# A nanobody against a helical site on a DUF5333 protein

The target is a DUF5333 domain-containing protein from the bacterial order Rhodobacterales. Its site is a helical surface that mixes arginines with hydrophobic and small residues, and the binder is a nanobody of 122 residues. All structures and binding effects described here are computed, and none has been measured.

Target sequence: MTLRPLCLTLAALLTSAPAFADLKDERRISEGLITVGIAYEISEVCPDISARKIRGLRYLLALKSAASGLGYSSDEIDAYIDDDVEKDRLEVIARQRLAALGARKGDVAAHCAVGRAQVAQDTQVGRLLNPR

Starting nanobody: QVQLVETGGGLVQAGGSLRLSCAASGNLSNVFMMGWYRQAPGKQRELVAAILDEIFLLYADSVQGRFTISRDNAKNAVYLQMNSLTPEDTAVYFCNANELLNIKKREEKEYWGQGTQVTVSS

Co-folded model of the target and the binder:
């Protein structure tokens, strides 16, 4: 009997972590992914700015580690990473934020200017970039 | 056999401050992230603050501007300065470290402390 209440207590911890709430609702995780997406887009568009790829990979691994620390399983994290609908949603947000900063699609000079400003202001996006 | 050891918890009145400390009791060769999580009775564990490579800082919205995370890489130690405490900050605070074993295989090992109680009275 006591073992079964302990199993229910463990299951309650898993379910009381609205464990069925998706990783997409973890704002700090999704904001981190959007940050990486903005830096990546700047580096793809602006020929004079490159991405700090190793720093970016370590940042992504840290986001995964944070998700694990919040109690998400490896399967839940992998399902989130492989979710193309969520990837597209975050890319739309990244594009919207770039446009708000003045870097509209197709405007190479604006992407370079935004990227240089991010570096100069020491933002999280800027820390993922390497200007030439 | 590496253990994380938290210190600095305790009872404090609202508006007060505490400084949490956490250090590893062994060799960790490539700790890329350290942080603090908390869990109040009946609530989910939440991320309070984390620091990646001394460059990137993550804070819960509820603690932004009040809490400061810092790290001493030589000691594999992490600190949490907690100011302007409120009863809502009452929780067990857990230290966490993540060691990167192989970047290509994405192999990591996580370490947890036993937790330290922080109680903020109104």
């Amino acid at each position: 009997m006591t073992l079964r209440p302990l199993c229910l207590t463990l299951a309650a911890l898993l379910t009381s972590a609205p464990a069925f709430a998706d990783l997409k609702d973890e704002r700090r995780i999704s904001e981190g992914l959007i940050t990486v997406g903005i830096a990546y887009e700047i580096s793809e568009v602006c020929p004079d700015i490159s991405a700090r790829k190793i720093r970016g990979l370590r940042y992504l691994l840290a986001l995964k580690s944070a998700a694990s620390g919040l109690g998400y399983s490896s399967d839940e994290i992998d399902a989130y990473i492989d979710d193309d609908v969520e990837k597209d949603r975050l890319e739309v947000i990244a594009r919207q934020r770039l446009a708000a900063l003045g870097a509209r699609k197709g405007d190479v000079a604006a992407h370079c200017a935004v990227g240089r400003a991010q570096v100069a202001q020491d933002t999280q996006v800027g820390r993922l970039l390497n200007p030439r | 056999q590496v253990q994380l050891v938290e210190t600095g918890g305790g009872l404090v009145q609202a508006g007060g401050s505490l400084r949490l400390s956490c250090a590893a009791s062994g060799n960790l060769s490539n700790v890329f992230m350290m942080g603090w999580y908390r869990q109040a009775p009946g609530k989910q564990r939440e991320l309070v603050a984390a620091i990646l490579d001394e460059i990137f800082l993550l804070y819960a919205d509820s603690v932004q501007g009040r809490f400061t995370i810092s790290r001493d890489n030589a000691k594999n130690a992490v600190y949490l300065q907690m100011n302007s405490l409120t009863p809502e900050d009452t929780a067990v605070y857990f230290c966490n470290a993540n060691e990167l074993l192989n970047i290509k295989k994405r192999e990591e090992k996580e370490y947890w402390g036993q937790g330290t109680q922080v109680t903020v009275s109104s």

Residues are numbered sequentially along each chain, not by an antibody scheme. In the starting model, the nanobody's CDR1 covers the target's Leu61, Ala62 and Ala66. CDR2 meets the target's Arg55, Arg58, Tyr59 and residues near its C-terminus, while CDR3 reaches Leu57, Leu61 and Ser65. The framework touches the target's Gly69 and Leu70 and forms salt bridges with Arg27 and Arg28.

Every mutation is made in the binder, and each trial is built on and compared with the incumbent, the best design so far.

## Trial 1: Phe56Tyr/Arg106Ile

With Phe56Tyr in CDR2 and Arg106Ile in CDR3, the nanobody is predicted to bind much more tightly, and it becomes the incumbent. Tyr56 keeps the phenylalanine's contacts with the target's Tyr59 and Gln124, gives up Arg55, Arg127 and Leu128, and hydrogen-bonds to the backbone of Arg28. Ile106 lies against the target's Leu57 as well as Leu61, a greasy patch that plausibly suits it better than arginine.

The pose also shifts. The binder's Leu47 gains contact with the target's Ala66 and a backbone hydrogen bond to Gly69, while some other framework contacts lapse. Neither mutation can be credited alone.

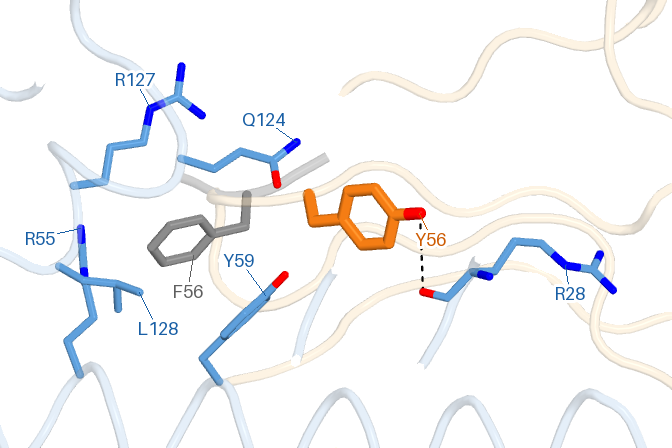
Phe56Tyr, with the old side chain in gray, the new in orange, and the target's Arg28, Arg55, Tyr59, Gln124, Arg127 and Leu128 in blue. In every panel, a dashed line is a polar contact in that particular model; the text follows the consensus of the predictions, so the two can differ.

## Trial 2: Phe32Met/Ile106Val

Phe32Met/Ile106Val is predicted to bind about as tightly as the incumbent, which stays. In CDR1, methionine covers the same target residues as phenylalanine: Arg58, Leu61 and Ala62. The shorter Val106 keeps the target's Leu61 but loses Leu57, and contacts of the binder's Asp53 rearrange. Both positions remain hydrophobic, which may explain the tolerance.

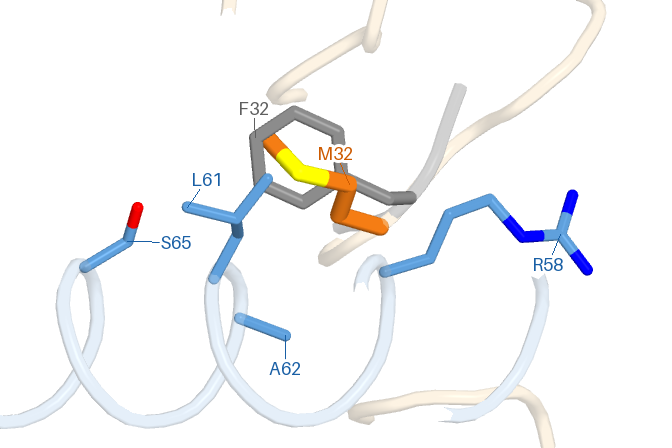
Phe32Met beside the target's Arg58, Leu61, Ala62 and Ser65.

## Trial 3: Glu54Asp

Glu54Asp, in CDR2, is predicted to tighten binding and is carried forward. Either residue hydrogen-bonds through its backbone to the target's Arg127, so the gain may be indirect. The binder's Asp53 adds a backbone hydrogen bond to the target's Arg55, and Tyr56 now reaches the target's Leu63. A shorter side chain of the same charge may let the loop settle closer.

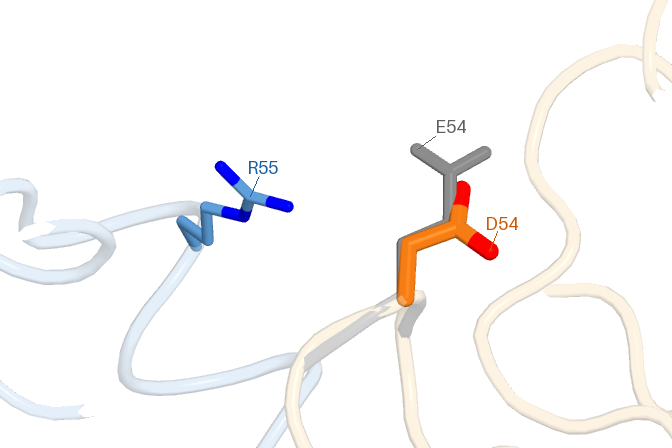
Glu54Asp near the target's Arg55.

## Trial 4: Phe32Tyr

Predicted binding is essentially unchanged by Phe32Tyr, and the incumbent keeps its phenylalanine. The ring still rests against the target's Arg58, Leu61 and Ala62, and the added hydroxyl finds no partner.

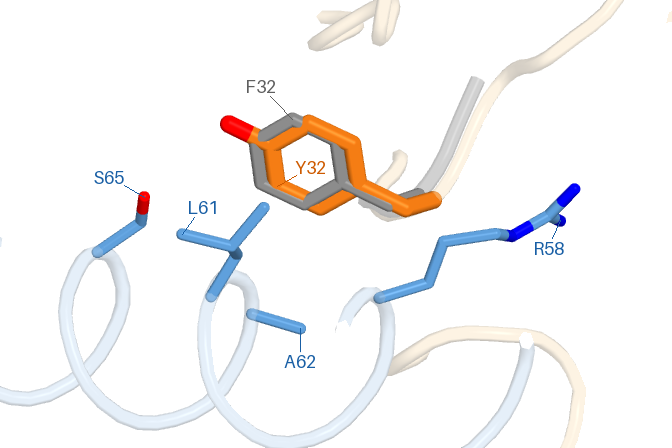
Phe32Tyr with the target's Arg58, Leu61, Ala62 and Ser65.

## Trial 5: Met33Glu

The CDR1 variant Met33Glu is predicted to bind far more weakly and is dropped. Methionine covers the target's Ala62, Ser65 and Ala66, whereas with glutamate the model finds no reliable binding mode. These small, uncharged residues offer no countercharge, so burying a carboxylate against them is probably costly.

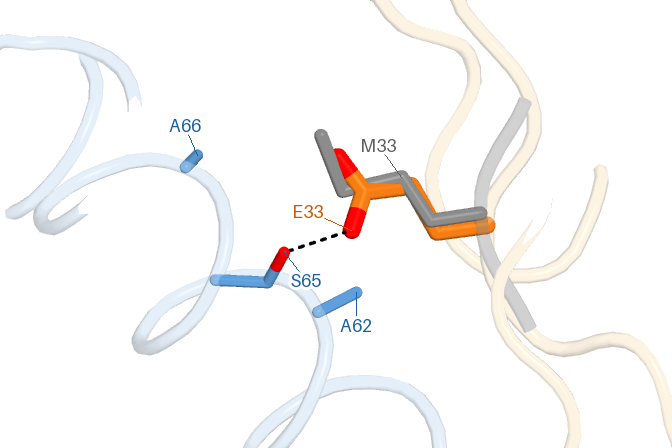
Met33Glu facing the target's Ala62, Ser65 and Ala66.

## Trial 6: Ser29Phe/Asp53Gly/Tyr56Gly

The triple mutant Ser29Phe/Asp53Gly/Tyr56Gly is predicted to bind more tightly and takes over as the incumbent. In CDR1, Ser29 has no stable contact, while Phe29 hydrogen-bonds through its backbone to the target's Arg58. In CDR2, Asp53 surrenders salt bridges with the target's Arg55 and Arg58, leaving a glycine that only grazes Ala62. Gly56 likewise just brushes the target's Tyr59 and Gln124, without the tyrosine's bond to Arg28. The backbone hydrogen bond to the target's Arg127 passes from the binder's Asp54 to Ile55.

The contacts do not explain this gain. Glycine may ease the turn in CDR2, but no mutation is isolated. The lost side-chain interactions are evidently dispensable in this combination.

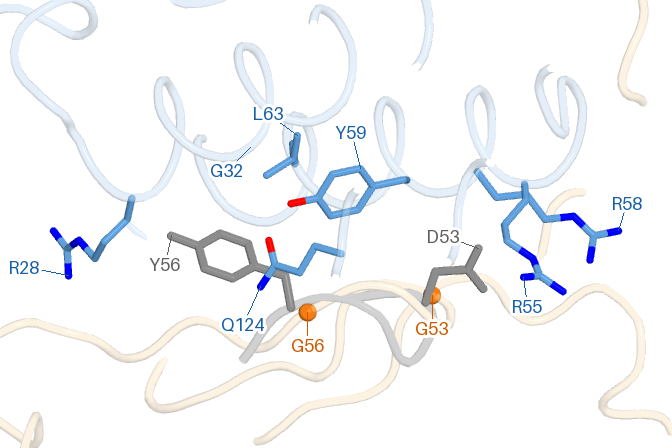
Tyr56Gly and Asp53Gly among the target's Arg28, Arg55, Arg58, Tyr59, Leu63 and Gln124.

## Trial 7: Phe29Ala/Leu58Glu/Tyr59Glu

Phe29Ala/Leu58Glu/Tyr59Glu is predicted to bind much more weakly, so the incumbent stands. The variant cannot be placed on the target with confidence. In the incumbent, CDR2's Leu58 nestles against the target's Arg28, Ala66 and Leu70, and the binder's Tyr59 makes a backbone hydrogen bond to Arg28. Glutamate might seem a match for that arginine, but at position 58 it would also face nonpolar surface. Removing the ring of the binder's Phe29 could contribute too.

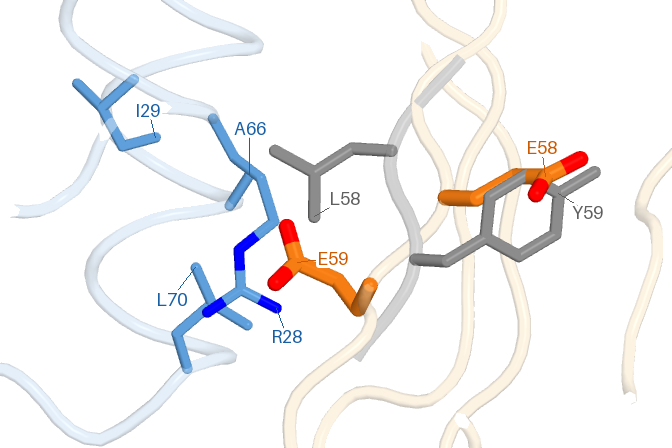
Leu58Glu and Tyr59Glu, laid onto the earlier design's pose, near the target's Arg28, Ile29, Ala66 and Leu70.

## Trial 8: Leu58Ala/Ile103Leu

Far weaker binding is predicted for Leu58Ala/Ile103Leu, which is set aside with no dependable model of its complex. Alanine adds no charge, but it is probably too short to span the target's Arg28, Ala66 and Leu70. In CDR3, Ile103Leu alters the branching of a side chain that touches the target's Leu57. Either change could be responsible.

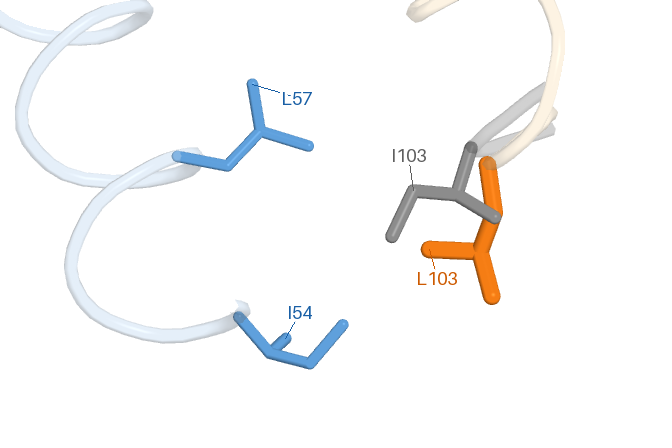
Ile103Leu, superposed on the earlier design's pose, beside the target's Ile54 and Leu57.

## Trial 9: Leu52Ile

Leu52Ile, in CDR2, is predicted to bind far more weakly and is not kept. Both isomers contact the target's Tyr59 and Ala62, so the contacts leave the loss unexplained. Isoleucine branches closer to the backbone and may fit this spot less well. Hydrophobicity alone seems insufficient here.

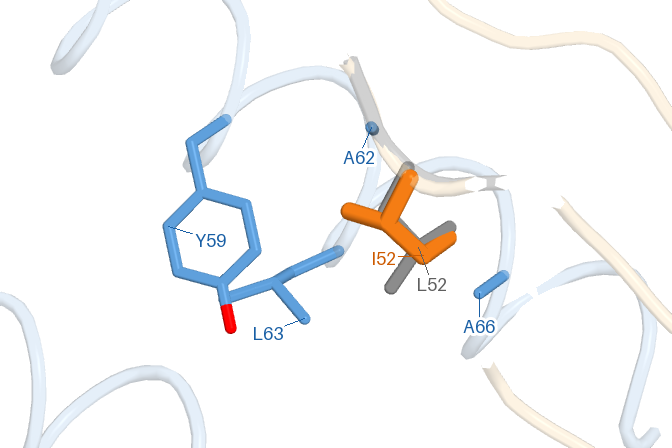
Leu52Ile with the target's Tyr59, Ala62, Leu63 and Ala66.

## Trial 10: Phe32Leu/Gly53Asp/Leu100Glu

Together, Phe32Leu/Gly53Asp/Leu100Glu weaken predicted binding greatly, and the incumbent remains. Asp53 and CDR3's Glu100 both form salt bridges with the target's Arg58, and the binder's Glu108 gains a hydrogen bond to Ser65. However, position 100 loses its hydrophobic contact with the target's Leu61, and Leu32 falls short of Ala62. The binder's Leu47 also loses its contact with the target's Ala66 and its backbone bond to Gly69. Salt bridges, which compete with water, apparently do not repay the lost fit.

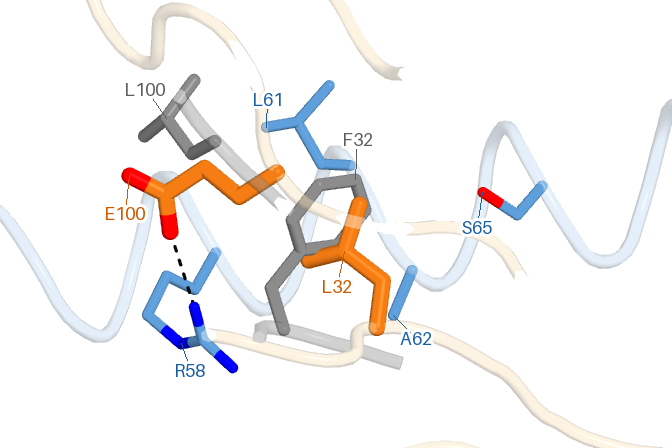
Phe32Leu and Leu100Glu around the target's Arg58, Leu61, Ala62 and Ser65.

## Trial 11: Met33Glu

Tried on the present incumbent, Met33Glu is again predicted to bind much more weakly and is discarded. Methionine still covers the target's Ala62, Ser65 and Ala66, and glutamate again yields no trustworthy pose. The same result in two backgrounds strengthens the inference that this patch disfavors a buried acid.

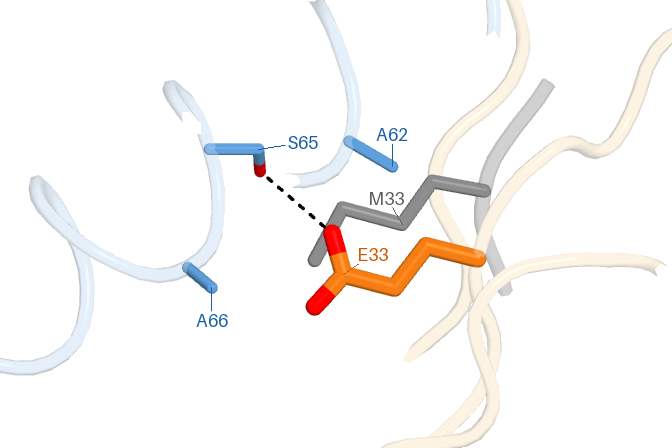
Met33Glu against the target's Ala62, Ser65 and Ala66.

## Trial 12: Phe29Arg/Asn30Tyr/Phe32Trp

The CDR1 variant Phe29Arg/Asn30Tyr/Phe32Trp is predicted to bind far more weakly than the incumbent and is rejected. Its placement is uncertain. All three original residues engage the target's Arg58: Phe29 through its backbone, Asn30 by a hydrogen bond and Phe32 by packing. A new arginine could repel Arg58, and the larger rings could crowd it, but these effects cannot be separated.

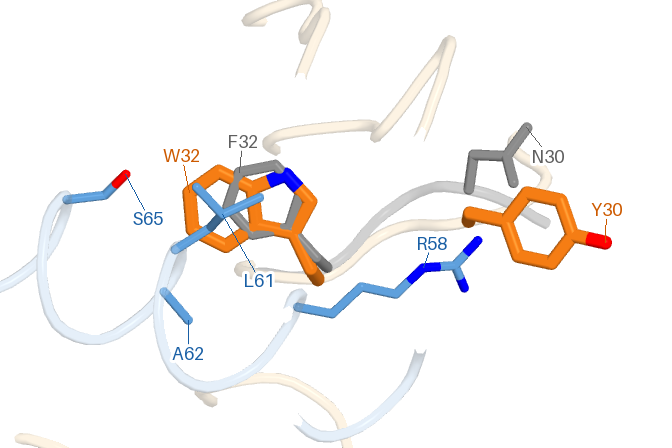
Phe32Trp and Asn30Tyr, laid onto the earlier design's pose, by the target's Arg58, Leu61, Ala62 and Ser65.

## Trial 13: Leu58Asp/Leu100Met

Leu58Asp/Leu100Met brings a large drop in predicted binding and is not adopted. No convincing complex emerges. Methionine keeps a nonpolar side chain at the position facing the target's Leu61, whereas aspartate puts a short, charged group where leucine meets the target's Ala66 and Leu70. Position 58 is the likelier cause, since glutamate, alanine and aspartate there all accompany large losses, though never as single mutations.

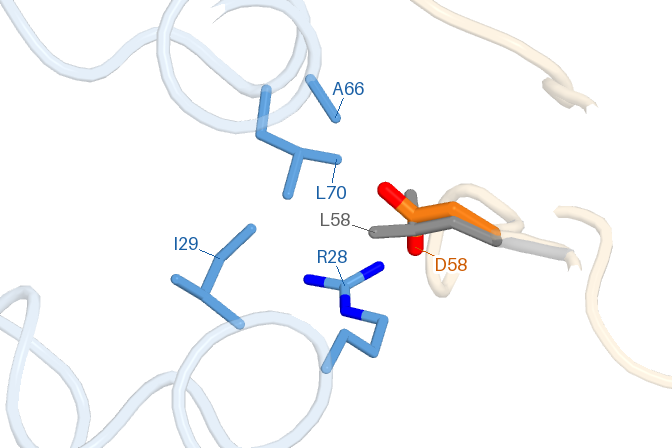
Leu58Asp, superposed on the earlier design's pose, with the target's Arg28, Ile29, Ala66 and Leu70.

## Trial 14: Leu52Met/Ile103Tyr/Glu108Tyr

Leu52Met/Ile103Tyr/Glu108Tyr is predicted to bind much more weakly, leaving the incumbent in place. Met52 extends beyond the target's Tyr59 and Ala62 to Leu63 and Ala66, and Tyr103 adds the target's Ile54 to Leu57. In CDR3, Tyr108 loses the glutamate's faint contact with the target's Leu61 and Ser65, and the binder's Asn98 no longer hydrogen-bonds to Ser65. The larger side chains touch more of the target but may disturb the surrounding fit.

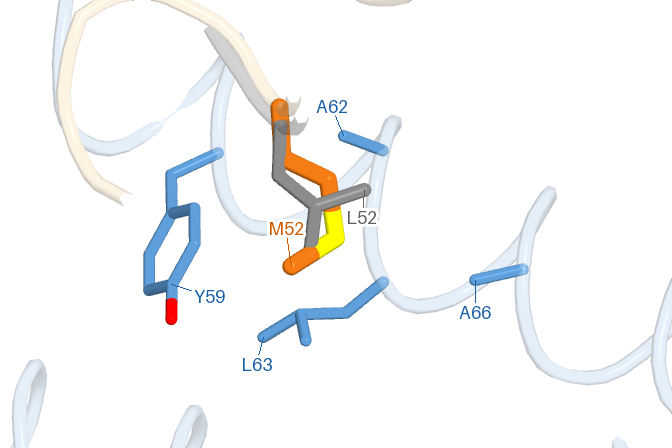
Leu52Met among the target's Tyr59, Ala62, Leu63 and Ala66.

## Trial 15: Asp54Gly/Ile103Leu

Binding is predicted to be far weaker with Asp54Gly/Ile103Leu, and the pair is dropped. Asp54 only skims the target's Arg55 and Arg127, and glycine keeps just the latter contact. Leu103 still meets the target's Leu57, but the bond from the binder's Asn98 to Ser65 is again lost. These modest changes hardly account for so large a loss, although Asp54 may shape its loop or complement the nearby positive charge.

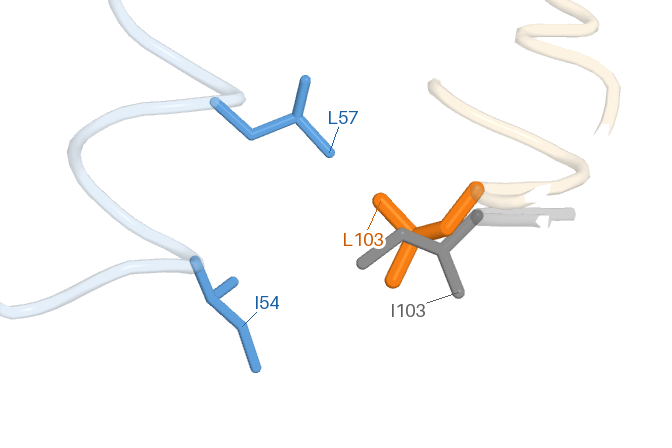
Ile103Leu next to the target's Ile54 and Leu57.

## Trial 16: Leu52Arg/Ile55Val

The CDR2 pair Leu52Arg/Ile55Val is predicted to bind much more weakly and is passed over. The model cannot settle on an arrangement. Arginine would bring a long, charged side chain to the target's Tyr59 and Ala62, on an already arginine-rich face. Valine trims Ile55, which lies among the target's Arg55, Tyr59, Gln124, Arg127 and Leu128. Both changes are plausible liabilities.

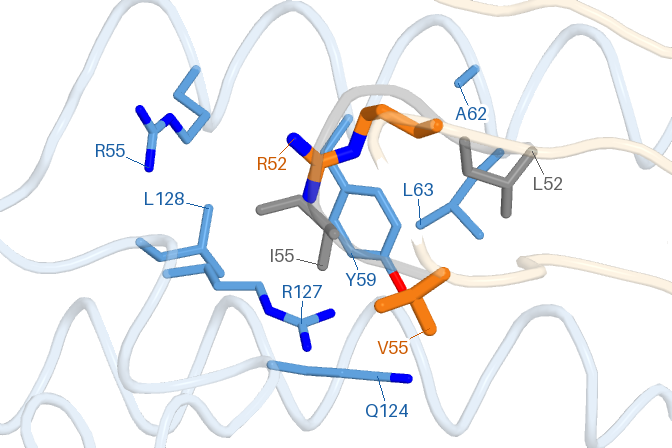
Ile55Val and Leu52Arg, laid onto the earlier design's pose, near the target's Arg55, Tyr59, Ala62, Gln124, Arg127 and Leu128.

## Trial 17: Leu52His/Ile106Leu

Leu52His/Ile106Leu also is predicted to bind far more weakly, and the incumbent holds. His52 keeps the target's Ala62 but trades Tyr59 for Arg58, while Leu106 preserves contact with the target's Leu57 and Leu61. Suspicion falls on the polar ring at position 52, where even isoleucine is disfavored, though this trial does not isolate it.

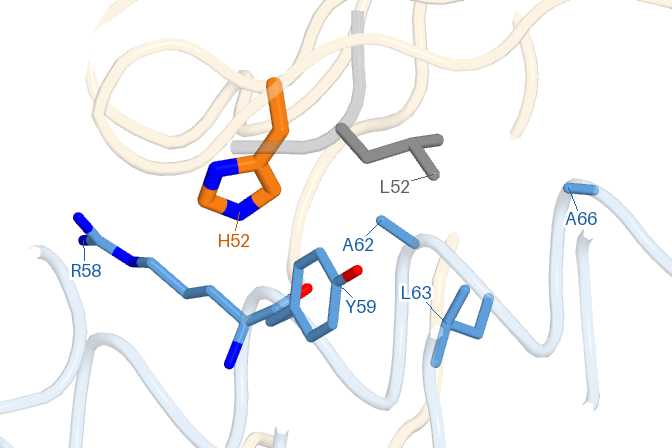
Leu52His with the target's Arg58, Tyr59, Ala62, Leu63 and Ala66.

## Trial 18: Met33Phe

Met33Phe is predicted to bind about as well as the incumbent, so methionine is retained. The ring covers the same target residues, Ala62, Ser65 and Ala66. Set beside the glutamate results, this suggests that nonpolar character matters more here than exact shape.

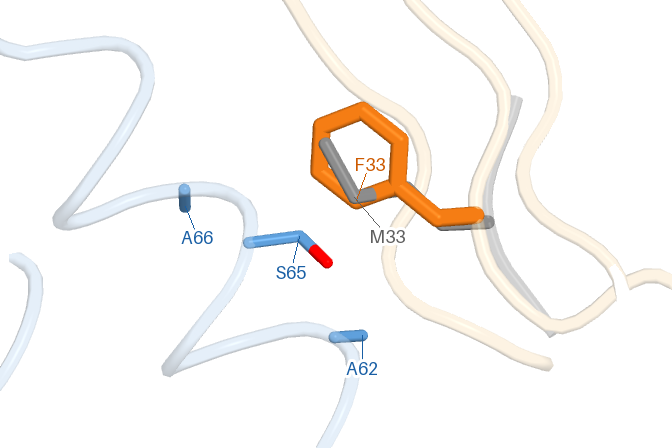
Met33Phe over the target's Ala62, Ser65 and Ala66.

## The resulting design

The best design overall comes from trial 6 and differs from the start by Ser29Phe/Asp53Gly/Glu54Asp/Phe56Gly/Arg106Ile. It is predicted to bind much more tightly than the starting nanobody, with a confidently modelled interface.

Final nanobody: QVQLVETGGGLVQAGGSLRLSCAASGNLFNVFMMGWYRQAPGKQRELVAAILGDIGLLYADSVQGRFTISRDNAKNAVYLQMNSLTPEDTAVYFCNANELLNIKKIEEKEYWGQGTQVTVSS

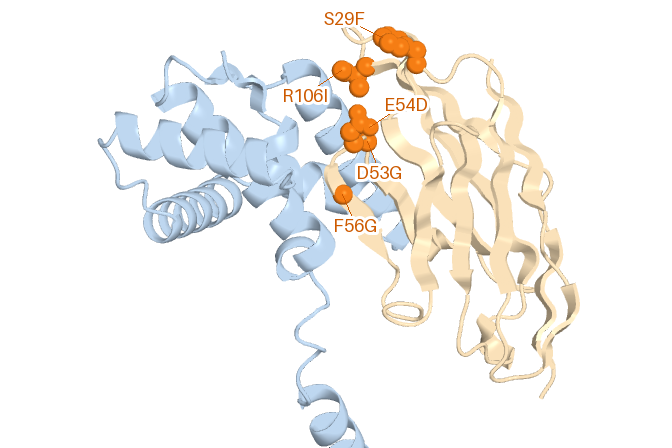
The whole final complex, with the target in pale blue, the binder in pale orange, and the side chains that differ from the start as orange spheres.

## What this target wants from a binder

The predictions favor nonpolar cover along the target's helical face from Leu57 to Leu70. The binder's Leu100, Ile103 and Ile106 serve the target's Leu57 and Leu61. Binder position 32 accepts phenylalanine or tyrosine, and methionine in the one pairing tried, while position 33 accepts methionine or phenylalanine. Leucine is favored at binder position 52, against the target's Tyr59 and Ala62, and at position 58, against Ala66 and Leu70. The framework's Leu47 adjoins that patch, and the binder's Ile55 links the face to the target's C-terminal region.

Polar contacts complete the modelled interface. The binder's Phe29 backbone and Asn30 engage the target's Arg58, its Asn98 bonds to Ser65, and its Tyr59 backbone and Asp61 hold Arg28. In CDR2, aspartate is favored over glutamate at position 54, and glycines at 53 and 56 do well in combination with Phe29.

The predictions argue most directly against glutamate at binder position 33 and isoleucine at 52. With less certainty, because the mutations come in groups, they disfavor other replacements at 52, shrinking or charging 58, changing Ile103, and trading hydrophobic contact for salt bridges to the target's arginines.